Designing a minibinder against a DUF6017 domain-containing protein

The target is a DUF6017 domain-containing protein from Eubacteriales.

Target sequence: MQEAIEFPLLCQQFGYEDVESVTELIVDTLCSTRPTFRIGGAEMPAEQVKGRLQMLDNGHLEYVFDCMRRNTTEIRNIRAYLLTALYNA

Starting binder sequence: MEDLLALVEELIDMIENFDGDSREEIRRKIERLLEEAREIVAKGDTPIMRLVERVLRRLLDNIESMSKEDIVAILRLIVRVVQRVIRRAESSNS

Predicted complex (target, then binder):
Amino acid sequence: MQEAIEFPLLCQQFGYEDVESVTELIVDTLCSTRPTFRIGGAEMPAEQVKGRLQMLDNGHLEYVFDCMRRNTTEIRNIRAYLLTALYNA
Amino acid sequence: MEDLLALVEELIDMIENFDGDSREEIRRKIERLLEEAREIVAKGDTPIMRLVERVLRRLLDNIESMSKEDIVAILRLIVRVVQRVIRRAESSNS
């Protein structure tokens, strides 16, 4: 009985896990003292990357979240993928 | 759910007054929000409240090395993430 109720909650939690990953990445990046971050194949100055993250709005975040939900393949390096997506938004 | 909405409203108020607040005032407000988040987790532990608690703690741990712009970006992120979760939960309720 509880398992039937939990299936919809599991679907929410799976989507939530993607949101959590993006949130923690942004937080880790903004809190970081690293001088550069890797964007695609290049190291970008931290100030430039953080500046892009400071400018994100609801539309950018919704776009990234929706991209993750539409992908059926797990992303092995979620951090690199998300930083690249956010930089190019 | 009402507790989460109240926390979001406090975050929004903090963001609106952010430019006028000193780093020390911002730290004190984040400390208060962290205690509120912990109280909410104690009442009914949910993944979103654990996330909010963890982010606020990380902010406090790093606040002395962060620009105000980076701090407010994280506060805005919390609001956006929480509002998204609330909208998703409301869609699934009958």

All structures and binding effects here are predictions from modelled interfaces, not measurements.

Problem: Does the binder mutant with arginine 54 to lysine, methionine 66 to leucine, valine 85 to alanine and arginine 88 to histidine bind more tightly than the starting design?

Solution: No, predicted binding is essentially unchanged. Lys54, on helix 3, keeps the salt bridges to target Glu20 and Glu24, and Leu66, in a loop, still rests on target Cys31. His88 removes a positive charge near target Arg69, but binder Ile74 and Leu77 lose some packing. The starting design remains the current lead.

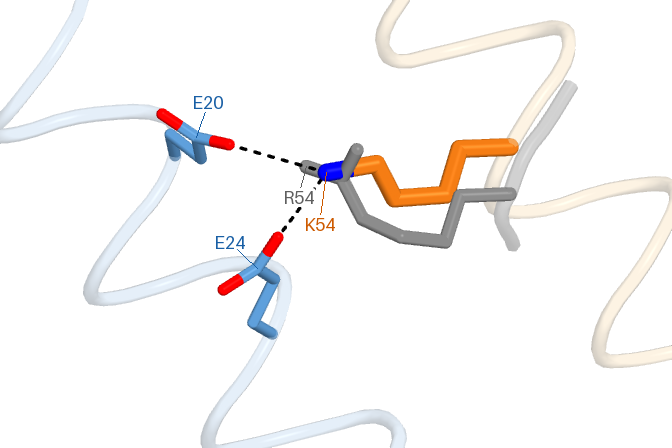
Arginine 54 to lysine beside target Glu20 and Glu24, with the old side chain gray, the new one orange and target residues blue. Each close-up shows one of several predicted models, with close polar atoms joined by dashes; a bond that most other predictions lack is treated as absent in the text.

Problem: Does arginine 58 to lysine weaken or strengthen the binder's association with the target?

Solution: It is predicted to do neither. On helix 3, lysine lies against target Val27 and pairs with Asp28 just as arginine does, so either long, positive side chain seems to serve. The swap is not kept.

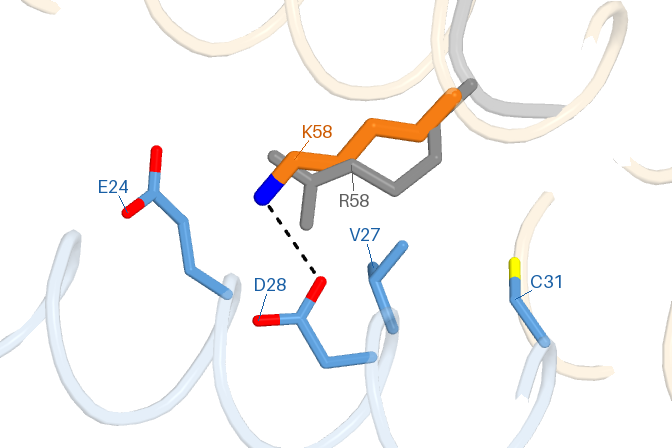
Arginine 58 to lysine, with target Glu24, Val27, Asp28 and Cys31.

Problem: Is binding lost with arginine 58 to phenylalanine?

Solution: Yes, predicted binding declines sharply, and the mutant has no reliable placement on the target. A neutral ring cannot form the salt bridge to target Asp28 that arginine and lysine share, and its rigid bulk may also fit poorly. The current lead stays.

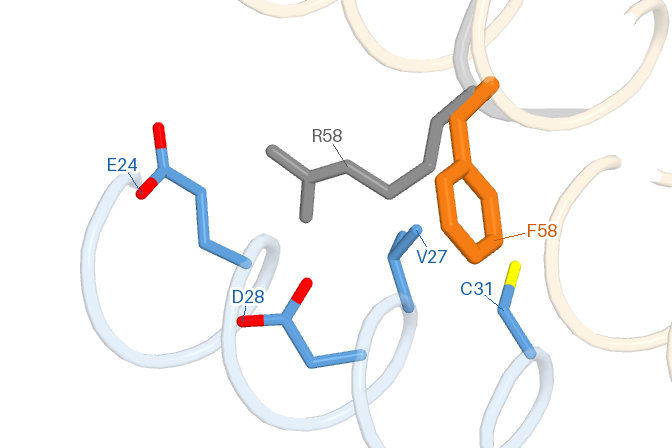
Arginine 58 to phenylalanine, laid onto the earlier design's pose, with target Glu24, Val27, Asp28 and Cys31.

Problem: Is the mutant with arginine 58 to lysine, glutamate 69 to aspartate, leucine 77 to phenylalanine and arginine 88 to tyrosine an improvement over the current lead?

Solution: No, it is a large predicted step backward, with no trustworthy bound structure, and is discarded. Lys58 is tolerated alone, which points toward the other swaps. Leu77, on helix 4, nestles among target Thr23, Ile26 and Leu61, where phenylalanine may be too large, though its effect is not isolated.

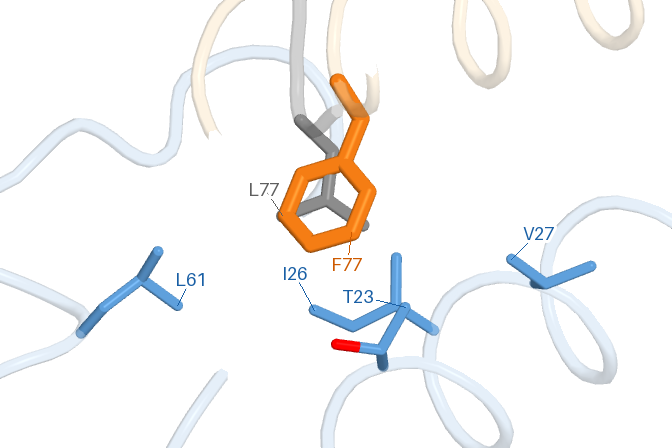
Leucine 77 to phenylalanine, with target Thr23, Ile26, Val27 and Leu61.

Problem: Does the mutant with glycine 44 to threonine and arginine 80 to methionine bind more tightly than the current lead?

Solution: Yes, it is predicted to bind more tightly, and it becomes the current lead. On helix 4, Met80 gives up arginine's hydrogen bonds to target Asn58 and the Leu56 backbone but still packs against Asp57, Asn58 and Leu61. Methionine may fill this spot without the cost of burying a charge. Loop residue 44 makes no lasting target contact, but could share the credit.

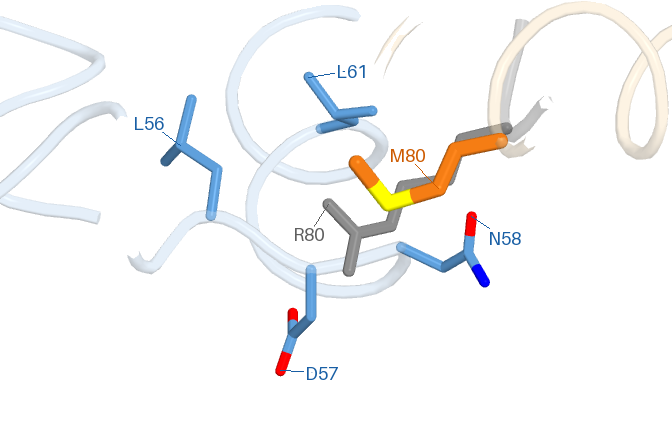
Arginine 80 to methionine, with target Leu56, Asp57, Asn58 and Leu61.

Problem: Does combining proline 47 to asparagine, arginine 54 to leucine, leucine 59 to glutamate and arginine 88 to proline weaken or strengthen the association?

Solution: It weakens the predicted association greatly, leaving no convincing complex, and the current lead stands. Leu54 cannot pair with target Glu20 and Glu24. Pro88 forfeits the salt bridge that Arg88 now makes with target Glu62, and may disturb helix 4. Pro47's contact with target Tyr16 is also at stake, so the blame cannot be assigned.

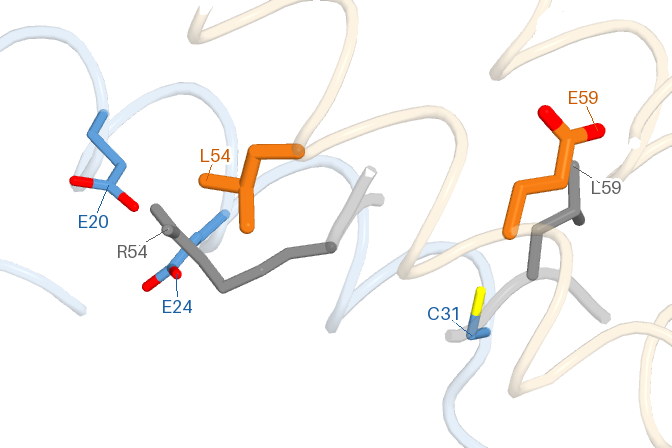
Arginine 54 to leucine and leucine 59 to glutamate, with target Glu20, Glu24 and Cys31.

Problem: Is binding lost with valine 55 to glutamine and arginine 58 to lysine?

Solution: No, it is preserved in the prediction. On helix 3, the longer Gln55 keeps target Val27 and also reaches Thr23, while Lys58 pairs with Glu24 as well as Asp28. These added contacts bring no clear gain, and neither swap is kept.

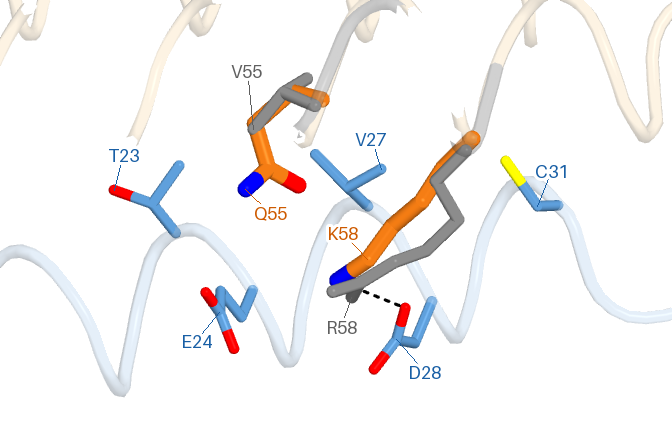
Arginine 58 to lysine and valine 55 to glutamine, with target Thr23, Glu24, Val27, Asp28 and Cys31.

Problem: Is aspartate 70 to glutamine with arginine 88 to lysine an improvement over the current lead?

Solution: No, it is predicted to be on par, and is set aside. Asp70, on helix 4, touches target Leu30, pairs with Lys50 and hydrogen-bonds to Gln54, whereas Gln70 only grazes them. Lys88 loses the salt bridge to target Glu62. These polar links may be worth little, perhaps because water competes for them.

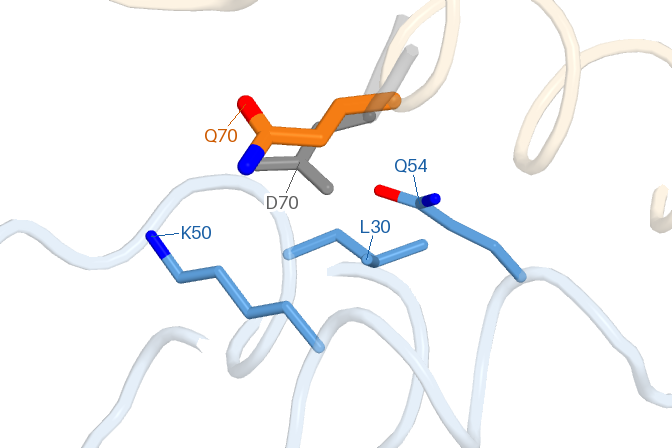
Aspartate 70 to glutamine, with target Leu30, Lys50 and Gln54.

Problem: Does the mutant with phenylalanine 18 to isoleucine, glutamate 53 to arginine, arginine 58 to lysine and serine 65 to glycine bind more tightly than the current lead?

Solution: No, computed binding is about the same. Binder positions 18 and 53 make no lasting target contact before or after, and Gly65 gives up only a faint touch on target Thr33. Lys58 again pairs with target Glu24 and Asp28. Nothing is carried forward.

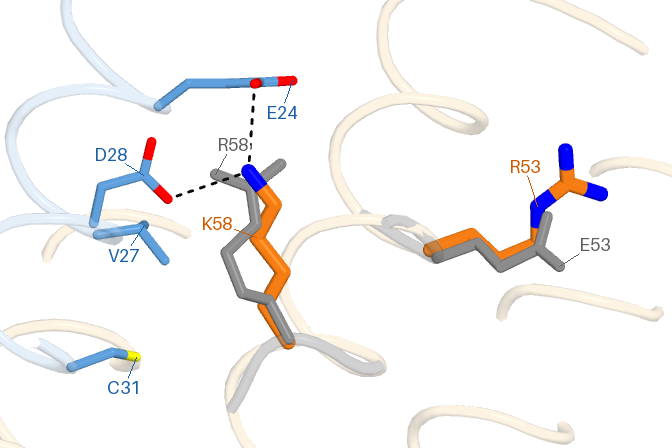
Arginine 58 to lysine and glutamate 53 to arginine, with target Glu24, Val27, Asp28 and Cys31.

Problem: Does combining leucine 51 to arginine, glutamate 69 to lysine, methionine 80 to isoleucine and arginine 84 to isoleucine weaken or strengthen the association?

Solution: It weakens it severely in the prediction, with no dependable pose, and the mutant is dropped. Leu51, on helix 3, packs against target Glu20 and Thr23, where arginine may not fit. Ile80 is branched where methionine is slender, and Ile84 cannot pair with target Glu62. Any of these might contribute.

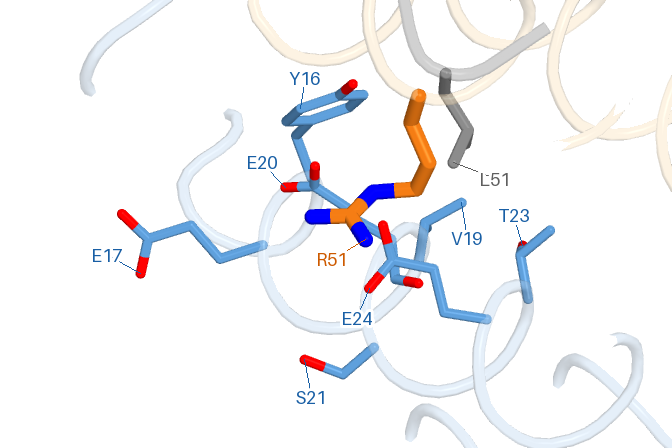
Leucine 51 to arginine, laid onto the earlier design's pose, with nearby target residues including Tyr16, Glu20, Thr23 and Glu24.

Problem: Is binding lost with methionine 80 to threonine?

Solution: Yes, predicted binding declines, so Met80 stays. Threonine gains a hydrogen bond to target Asn58 and still touches Leu61, but no longer reaches Asp57. Binder Arg76 also loses its hydrogen bond to the target's Gln54 backbone, and new salt bridges elsewhere do not compensate. Reach and nonpolar surface seem to matter more here than hydrogen bonding.

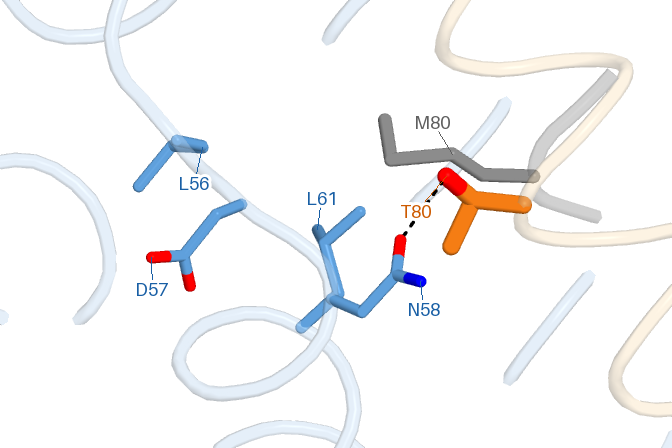
Methionine 80 to threonine, with target Leu56, Asp57, Asn58 and Leu61.

Problem: Is the mutant with asparagine 62 to phenylalanine, methionine 66 to phenylalanine, methionine 80 to aspartate and arginine 84 to lysine an improvement over the current lead?

Solution: No, it is a major predicted setback, without a credible binding pose, and is not kept. Binder Asn62 and Met66 both rest on target Cys31, which the new rings could crowd. Asp80 would put a short, negative side chain near target Asp57 and the nonpolar Leu61. The mutant cannot separate these possibilities from any effect of Lys84.

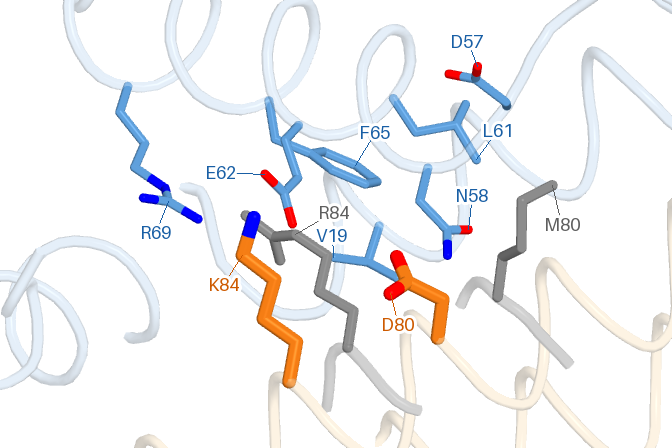
Arginine 84 to lysine and methionine 80 to aspartate, with nearby target residues including Asp57, Leu61, Glu62 and Phe65.

Problem: Does the mutant with proline 47 to lysine, valine 85 to phenylalanine, alanine 89 to isoleucine and serine 92 to alanine bind more tightly than the current lead?

Solution: Yes, modelled binding is tighter, and this becomes the current lead. Lys47, on helix 3, still lies against target Tyr16 but lacks the backbone hydrogen bond seen with proline. The other swaps, on helix 4, make no lasting target contact. They might steady the binder's fold, but the contacts do not explain the gain.

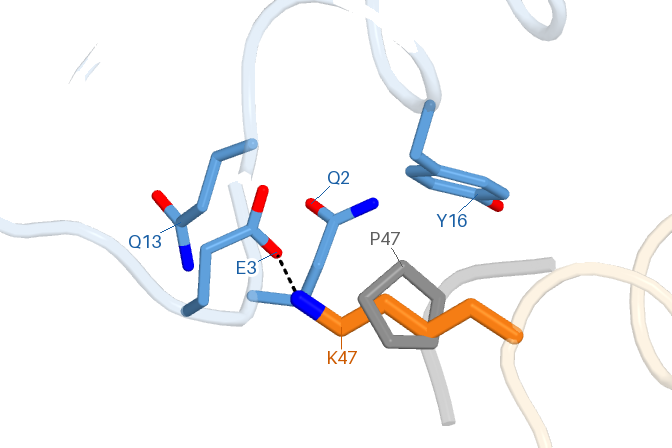
Proline 47 to lysine, with target Gln2, Glu3, Gln13 and Tyr16.

Problem: Does methionine 1 to serine weaken or strengthen the association?

Solution: It strengthens the predicted association, and the mutant becomes the current lead. Neither side chain at the binder's N-terminus holds a contact with the target, so the interface offers no explanation.

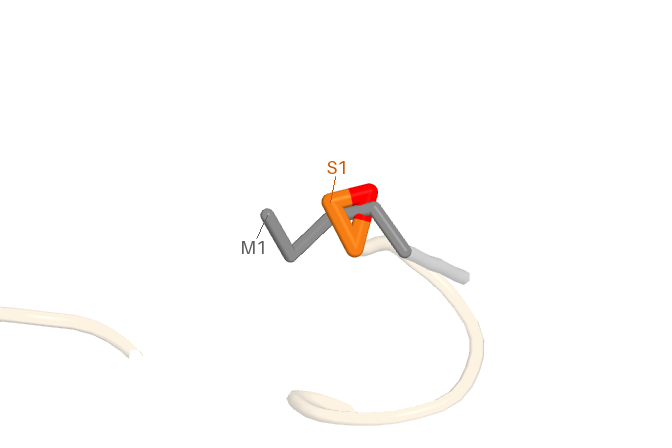
Methionine 1 to serine, with no target residue close enough to be drawn.

Problem: Is binding lost with arginine 84 to glutamine?

Solution: Yes, computed binding declines, and Arg84 is retained. From helix 4, arginine forms a salt bridge with target Glu62 and lies against Phe65. The shorter, neutral glutamine merely brushes Asn58 and Glu62, suggesting that charge, length or both are needed.

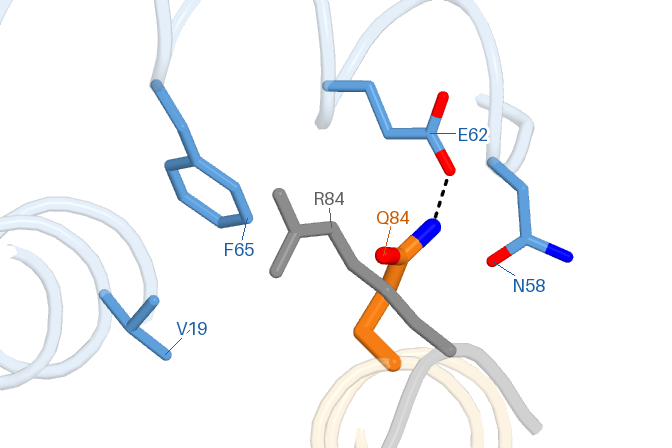
Arginine 84 to glutamine, with target Val19, Asn58, Glu62 and Phe65.

Problem: Is the mutant with lysine 47 to arginine, isoleucine 48 to glutamine, arginine 54 to histidine and arginine 87 to glutamine an improvement over the current lead?

Solution: No, it is a predicted step backward and is rejected. Arg47 adds salt bridges to target Glu17 and Glu20, and Gln48 still touches Tyr16, though with a more polar side chain. Gln87 loses only a glancing contact. His54 gives up the salt bridges to target Glu20 and Glu24, a plausible but unproven cause of the decline.

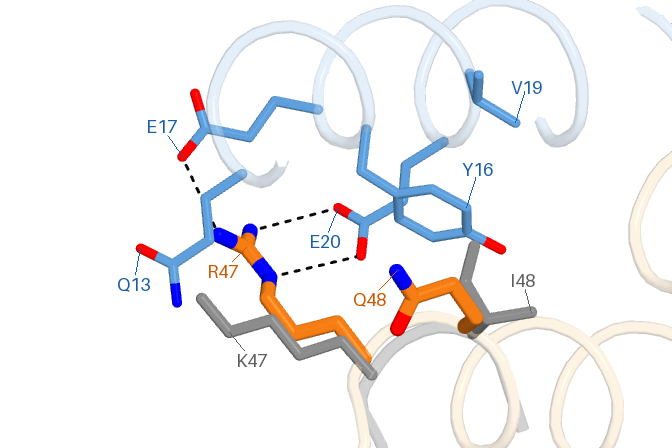
Lysine 47 to arginine and isoleucine 48 to glutamine, with target Gln13, Tyr16, Glu17, Val19 and Glu20.

The best design overall carries Ser1, Thr44, Lys47, Met80, Phe85, Ile89 and Ala92. It is predicted to bind far better than the starting design, with a confidently modelled interface.

Final binder sequence: SEDLLALVEELIDMIENFDGDSREEIRRKIERLLEEAREIVAKTDTKIMRLVERVLRRLLDNIESMSKEDIVAILRLIVMVVQRFIRRIESANS

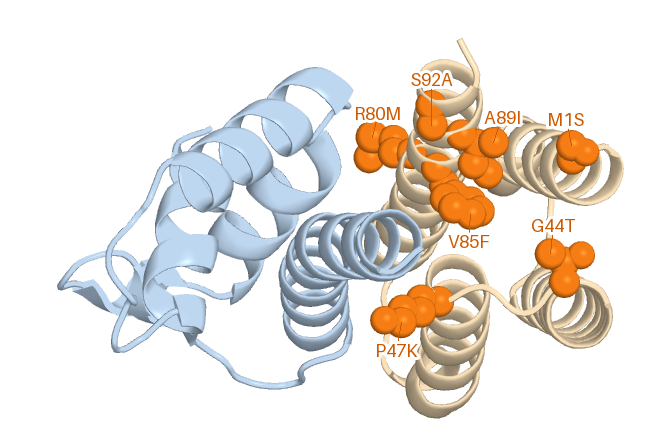
The final complex, with the target pale blue, the binder pale orange and side chains that differ from the start as orange spheres.

Against this target, the predictions favor nonpolar packing flanked by long, positive side chains. Binder Leu51, Val55, Ile74, Leu77 and Val81 cover target Val19, Thr23, Ile26, Val27 and Leu30, while Lys47 and Ile48 meet Tyr16, and Asn62 and Met66 meet Cys31. Position 80 does best with methionine, long and uncharged, against target Asp57, Asn58 and Leu61. Arginine or lysine suits binder position 54, facing Glu20 and Glu24, and position 58, facing Asp28. Arginine suits position 84, facing Glu62 and Phe65.

The predictions disfavor phenylalanine at 58, threonine at 80 and glutamine at 84. Removing the charge at 54, putting arginine at 51 or adding rings at 62, 66 or 77 also looks risky, though these appear only alongside other swaps. Positions 55, 70 and 88 tolerate some change, and extra polar contacts alone do not promise tighter predicted binding.